Editing a minibinder against TsaE

The starting design is a 66-residue minibinder that rests two helices against its target, the tRNA threonylcarbamoyladenosine biosynthesis protein TsaE from Rhodospirillales. All structures and binding effects here are inferred by computation, not observed in experiments.

Target sequence: MRRMMTFAAVLKSLEDTRAMGACLARCLPSGAVCLLRGDLAAGKTTLVKAVCAQYAIAPQAVTSPTYTIANWYEGDVVVCHVDFYRLESPDDLYNLDDGDWLNPDGPTFIEWPDVALNFLKGVDTLEISLGNVDGDTAARRVTVSARGESYGALFSALGALAEVRGLTVLAPGSDKGAHAPC

Starting binder sequence: MSEEEREIFAKKAERMRRRFEKLRERFGPGEAGVRKLRRYVEFFARFVPPEIREDVLAIGERIIAE

The predicted pose of the binder on its target:
């Protein structure tokens, strides 16, 4: 079994989210499948906007795909943005054509991915969890994990980002809402 | 390999065959279309069980050759 890589930090501002988006845009392997977790309004779509901006996709073009299931954005790189929130079972997923939501030409970001986990078993995915920080409405806790050598450059870049921007790096296993540093 | 697993794998391979045929029609028979189809075949084969991955790749190459 290949090594699990992890990174966890607090994004204190939209500028931190944009900087993380730049790391993702630069370092994601072609055809990456990125699973986005977090409650409604936790910043999942905002992070997709931040990645898309690096591909010259206008932020206003990026909208939540909850009702459309999959949105496709064309820029310097093509991005597929998926939301499975409305799917009730794996049967609903199998009624979709895989070509309608899997992107050979760039990343696929999947919000509310649990219905697809069995389908994706054995595929190296990137998981990104976003959460609120108690006491700080502008901040978001982020946790990133993946297996596979193709993601190694991303985790190196995230470590460097944390140093450059002075991000608060979090201890592993802290999956409840993060608290503002004392 | 169990009978249940064999049935699941056969269904996955048949779904991929149908997908590759649709993609072949969409991309067309020219050199650029063939290159694009091959790249897509290789991509989608990543999402099948390892046990059938080479079979799925072979299905894709057969469709390309048609």
């Amino acid at each position: 079994m290949r090594r699990m890589m992890t990174f966890a930090a607090v994004l204190k501002s939209l500028e931190d989210t944009r900087a993380m988006g730049a790391c993702l845009a630069r370092c994601l392997p072609s055809g990456a499948v990125c699973l986005l977790r977090g409650d409604l309004a936790a910043g999942k779509t905002t992070l997709v906007k931040a990645v898309c901006a690096q591909y010259a996709i206008a932020p206003q073009a990026v909208t939540s795909p909850t009702y459309t299931i999959a949105n496709w954005y064309e820029g310097d790189v093509v991005v597929c943005h998926v939301d499975f929130y409305r799917l009730e079972s794996p049967d609903d997923l199998y009624n979709l054509d895989d070509g309608d939501w899997l992107n050979p030409d760039g990343p696929t970001f999947i919000e509310w991915p649990d219905v697809a986990l069995n389908f994706l078993k054995g595929v190296d995915t990137l998981e990104i969890s976003l959460g609120n920080v108690d006491g700080d409405t502008a901040a978001r806790r982020v946790t990133v994990s993946a297996r596979g050598e193709s993601y190694g450059a991303l985790f190196s870049a995230l470590g460097a980002l944390a140093e450059v921007r002075g991000l608060t790096v979090l201890a592993p296993g802290s999956d409840k809402g993060a608290h503002a540093p004392c | 390999m169990s009978e249940e697993e064999r049935e699941i794998f056969a269904k996955k391979a048949e779904r991929m065959r149908r997908r590759f045929e649709k993609l072949r029609e969409r991309f067309g028979p020219g050199e650029a279309g063939v290159r694009k189809l091959r790249r897509y075949v290789e991509f989608f084969a990543r999402f099948v069980p390892p046990e059938i991955r080479e079979d799925v790749l072979a299905i894709g190459e057969r469709i390309i050759a048609e």

The binder's second helix makes most of the contact. Its F43, F44 and F47 gather around L102 in a target loop, while its R39 and Y40 engage target D105. From the first helix, R19 forms salt bridges with target D97 and D98. Each mutant below carries edits to the binder and is compared with the working design, the best one so far.

1. What happens with Y40W and F44S, both in the second helix? Result: Predicted binding is much weaker. Y40 lay against target P104 and hydrogen-bonded to D105, and F44 covered target D98, G99 and L102. The mutant cannot be placed reliably, so either the added bulk at 40 or the lost ring at 44 could be responsible.

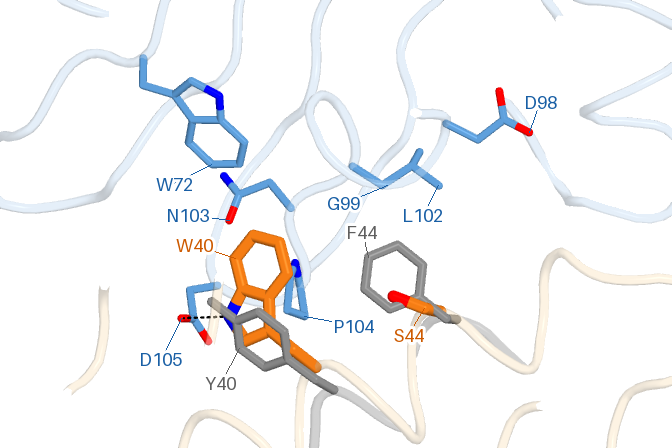
Y40W and F44S near target D98, G99, L102, P104 and D105, with old side chains gray, new ones orange and target residues blue. Each close-up shows one of several predicted models, with close polar atoms joined by dashes; the text follows the consensus of the predictions, so the two can differ.

2. How does K22R fare alongside F44A? Result: The pair is predicted to destabilize the complex greatly. K22, in the first helix, had no lasting contact, whereas alanine at 44 removes a ring from the target loop. That makes F44A the likelier cause, though there is no dependable pose to check.

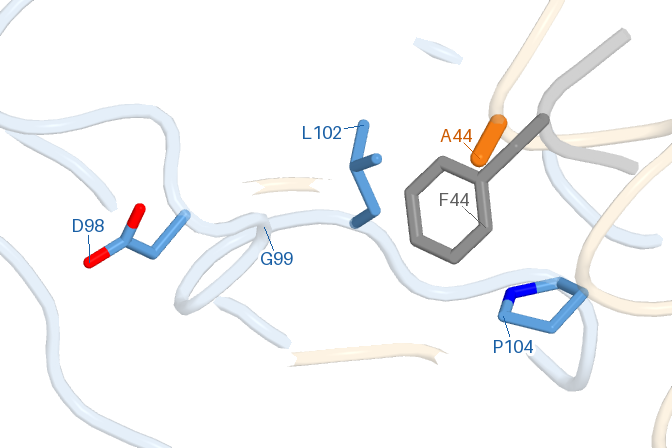
F44A beside target D98, G99, L102 and P104.

3. What about replacing an arginine in each helix, with R15K and R39F? Result: Predicted binding is weaker. R15 only grazed target Y94, and the lysine forms a salt bridge with target D97. Position 39 trades its bridge to target D105 for packing against P104. The binder also shifts, and its F44 leaves target D98, so the new contacts apparently fail to repay the losses.

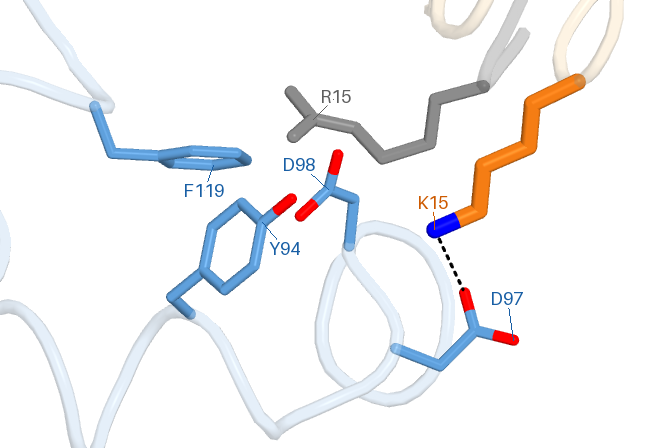
R15K with target Y94, D97, D98 and F119.

4. What does F44R do on its own? Result: It is predicted to destabilize the complex severely. No trustworthy pose emerges. Although target D98 offers a negative charge nearby, a flexible cation seems a poor substitute for a flat ring lying over target G99 and L102.

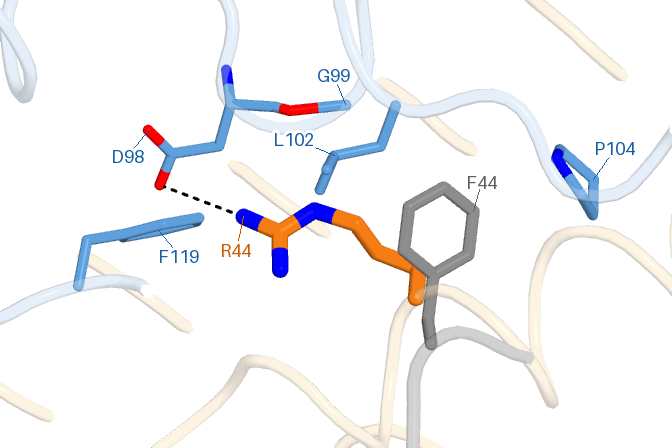
F44R near target D98, G99, L102 and P104.

5. What comes of a larger ring in the second helix, F43W? Result: Predicted binding is far weaker. F43 nestled among target G31, L102, N103 and P104. Tryptophan may be too large for that niche, but the mutant's placement is too uncertain to show it.

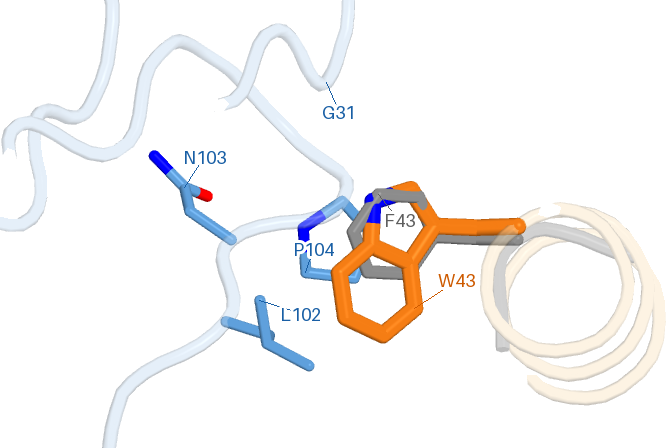
F43W laid onto the earlier design's pose, with target G31, L102, N103 and P104.

6. How do R19E and F43H act together? Result: They are predicted to destabilize the complex. Glutamate puts a negative charge where R19 paired with target D97 and D98, and histidine makes the ring at 43 smaller and more polar. Either could hurt, and the mutant has no reliable pose.

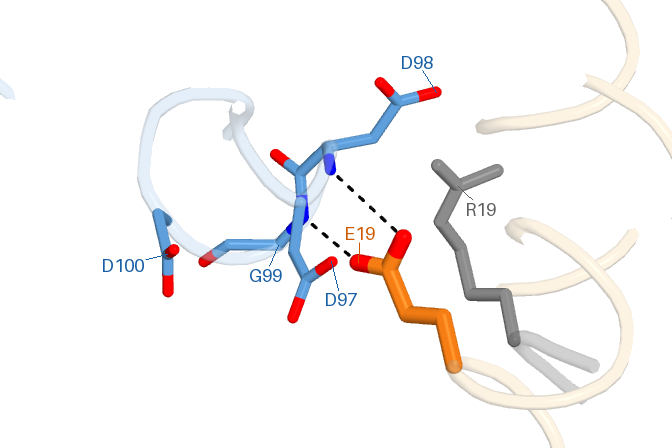
R19E beside target D97, D98, G99 and D100.

7. What follows from the neighboring edits R39E and Y40V? Result: Predicted binding is about the same, and the working design stays. Both positions lose their bonds to target D105, though valine still touches target P104. Binder R19 also loses its packing on target D98. Binder K36 picks up a salt bridge to target D105, which may compensate.

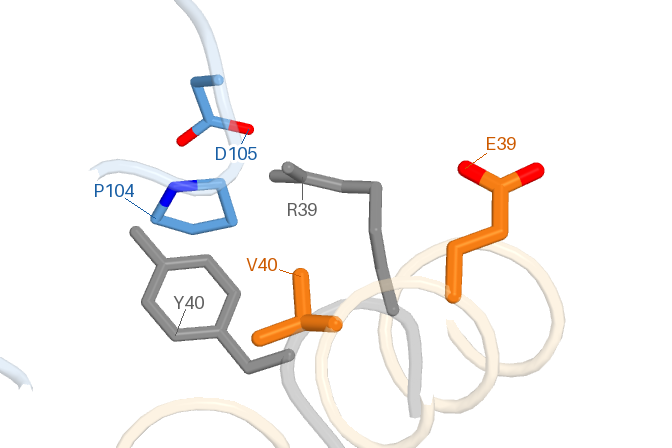
R39E and Y40V with target P104 and D105.

8. What if F47L swaps a ring for a branched chain? Result: Predicted binding weakens. From the second helix, F47 reached target V33, L102, L120 and V123. Leucine keeps target L102 and V123 and adds F119, but misses V33 and L120. Binder F43 and F44 also lose some packing, while K36 gains a bridge to target D105. The ring probably fills this hydrophobic patch better.

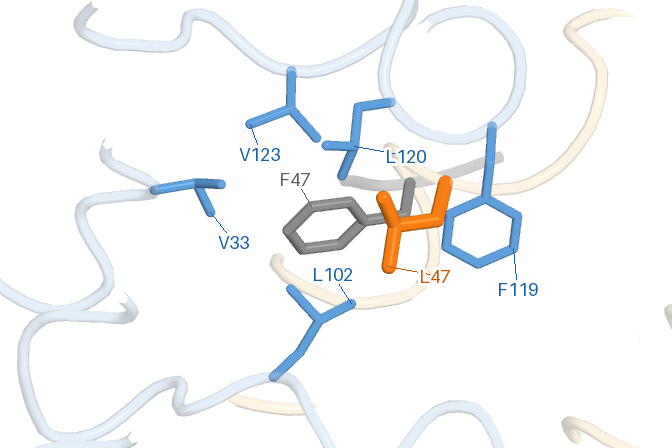
F47L among target V33, L102, F119, L120 and V123.

9. And the same swap one turn earlier, F43L? Result: It is predicted to destabilize the complex sharply. The fit against target G31 and L102 through P104 gives way to an uncertain pose. With both leucine and tryptophan faring badly, this site seems to need phenylalanine's shape as well as its hydrophobicity.

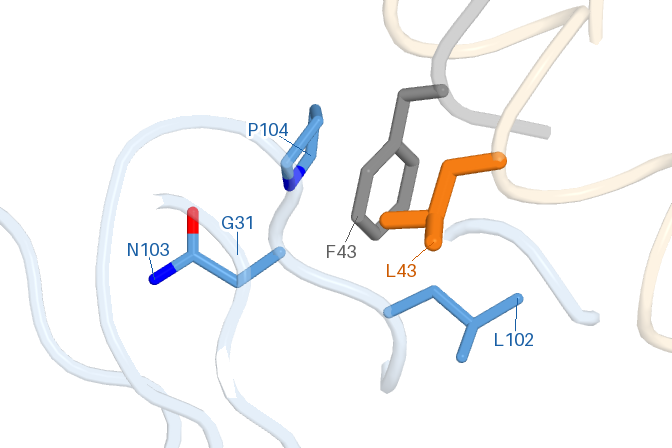
F43L with target G31, L102, N103 and P104.

10. Does K12R, which keeps the charge, make a difference? Result: Predicted binding is stronger, and this becomes the working design. K12, in the first helix, had no steady partner. Arginine leans on target Y94 and forms a salt bridge with target D98, probably because its flat, charged tip suits both an aromatic ring and a carboxylate.

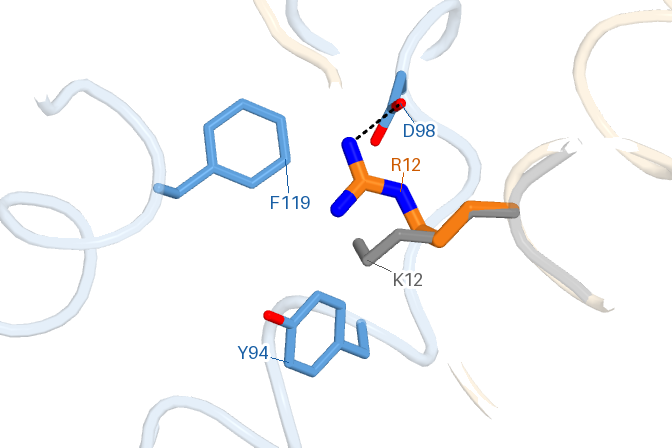
K12R with target Y94, D98 and F119, the old binder laid onto the new pose.

11. What is the effect of Y40G with F44Y? Result: Predicted binding is much weaker. In the working design, F44 touches target G99 and P104. Tyrosine keeps these, reaches target D98 and hydrogen-bonds to the backbone of target L102. Glycine, however, gives up target P104 and D105, and binder R39 loses a hydrogen bond to the P104 backbone. Glycine also tends to loosen helices, making Y40G the likelier cause.

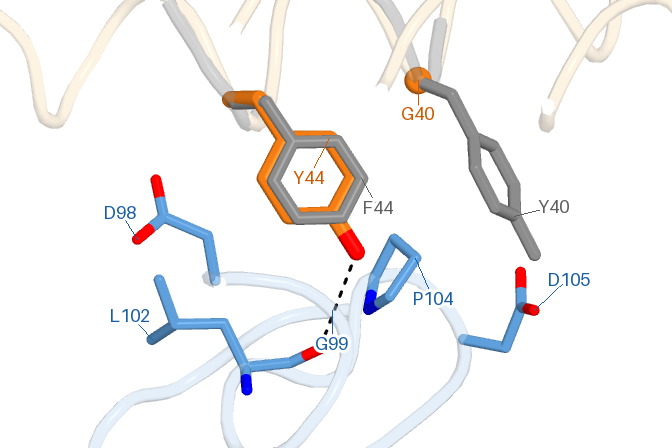
Y40G and F44Y near target D98, G99, L102, P104 and D105.

12. What does reversing a charge with E4R do? Result: Predicted binding is essentially unchanged, and the edit is not kept. Near the start of the first helix, neither side chain makes a lasting contact with the target.

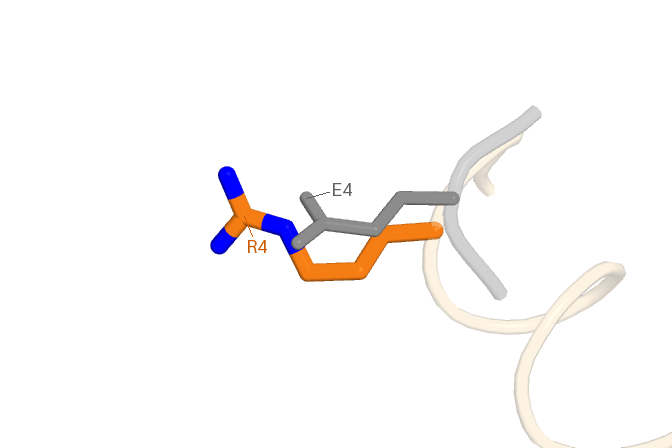
E4R, with no target residue close enough to be drawn.

13. How do two tyrosines, R19Y and F44Y, fare? Result: They are predicted to stabilize the complex, and both join the working design. Position 19 exchanges target D97 and D98 for packing against target G99, and binder M16 settles onto target D98. Y44 adds contact with target D98 and L102, again hydrogen-bonding to the L102 backbone. That bond plausibly helps, but neither edit is tested alone.

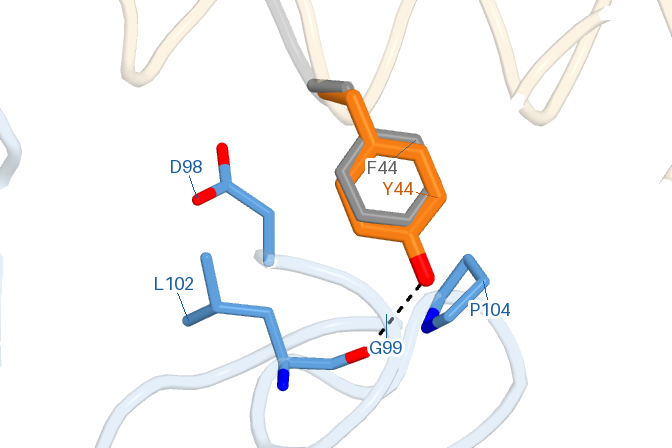
F44Y beside target D98, G99, L102 and P104.

14. What happens when R12E is combined with Y44H? Result: Predicted binding is far weaker. R12 paired with target D98 and touched target F119, whereas glutamate brings a like charge close to D98. Histidine keeps target D98 and L102 but loses G99, P104 and the backbone hydrogen bond. Binder M16 also leaves target D98. Repulsion and lost packing may both contribute.

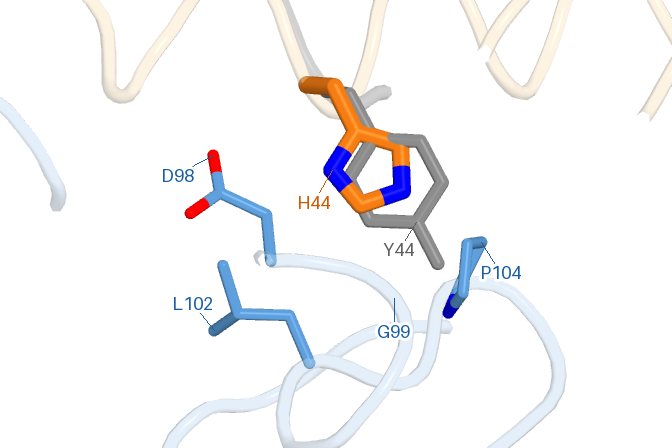
Y44H with target D98, G99, L102 and P104.

15. What about E4R together with F9H? Result: The pair is predicted to stabilize the complex and is carried forward. Neither first-helix position had a steady contact before. Now R4 forms a salt bridge with target D91, while binder H9 and I8 rest against target Y94. E4R alone made no difference in an earlier design, so it may depend on H9 or on the tyrosines added since.

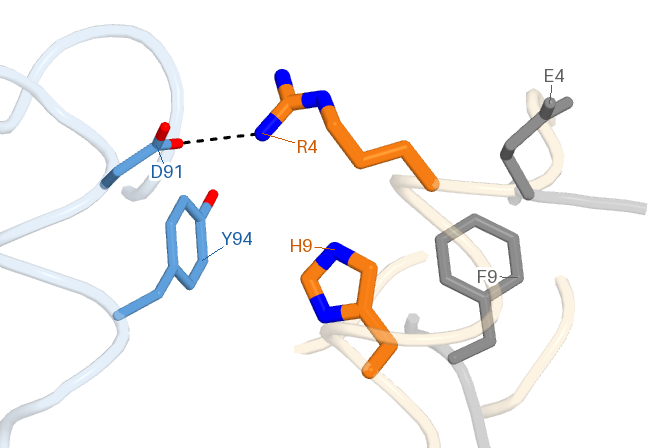
E4R and F9H with target D91 and Y94.

16. What does shortening a side chain with R12A do? Result: Predicted binding is much weaker. Alanine loses arginine's contacts with target Y94, D98 and F119, and binder R4, I8 and H9 lose theirs too. Binder R15 takes up a bridge to target D98, apparently without making up the loss. R12 seems to anchor this end of the first helix.

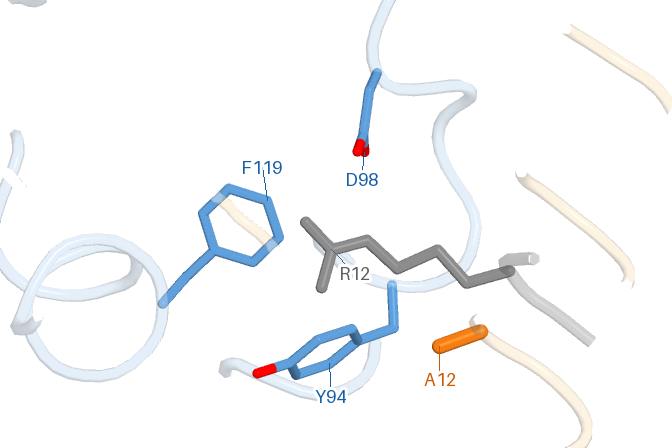
R12A near target Y94, D98 and F119.

The best design overall is mutant 15, which carries E4R, F9H, K12R, R19Y and F44Y. Its predicted binding is much stronger than the starting design's, and its interface is modelled with confidence.

Final binder sequence: MSEREREIHAKRAERMRRYFEKLRERFGPGEAGVRKLRRYVEFYARFVPPEIREDVLAIGERIIAE

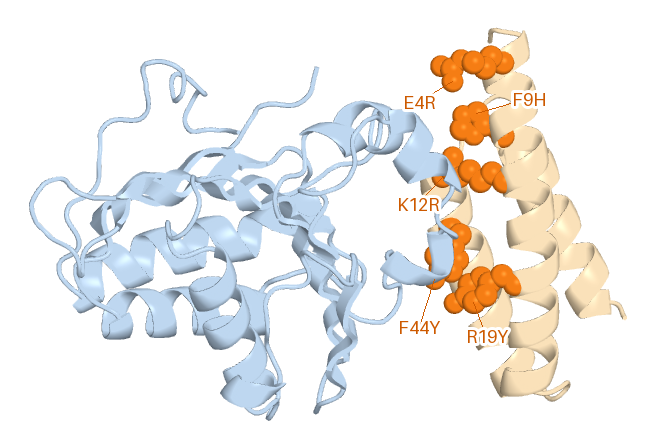
The final complex, with the target pale blue, the binder pale orange and the side chains that differ from the start as orange spheres.

So what does this target want from a binder? On the second helix, the predictions favor an aromatic cluster around target L102: phenylalanine at 43 and 47, and a six-membered ring at 44, where tyrosine can also bond to the target backbone. Binder R39 and Y40 hold target P104 and D105, though these positions tolerate glutamate and valine as a pair.

On the first helix, the predictions favor arginine at 12, between target Y94, D98 and F119. Binder R4 and R15 meet the acidic target residues D91 and D97, while binder I8, H9, M16 and Y19 add packing, although their separate contributions are unresolved. The predictions argue against leucine at 43 or 47, tryptophan at 43, arginine at 44 and alanine at 12. Paired edits also suggest avoiding small side chains at 44, glycine at 40 and negative charges facing target D97 and D98.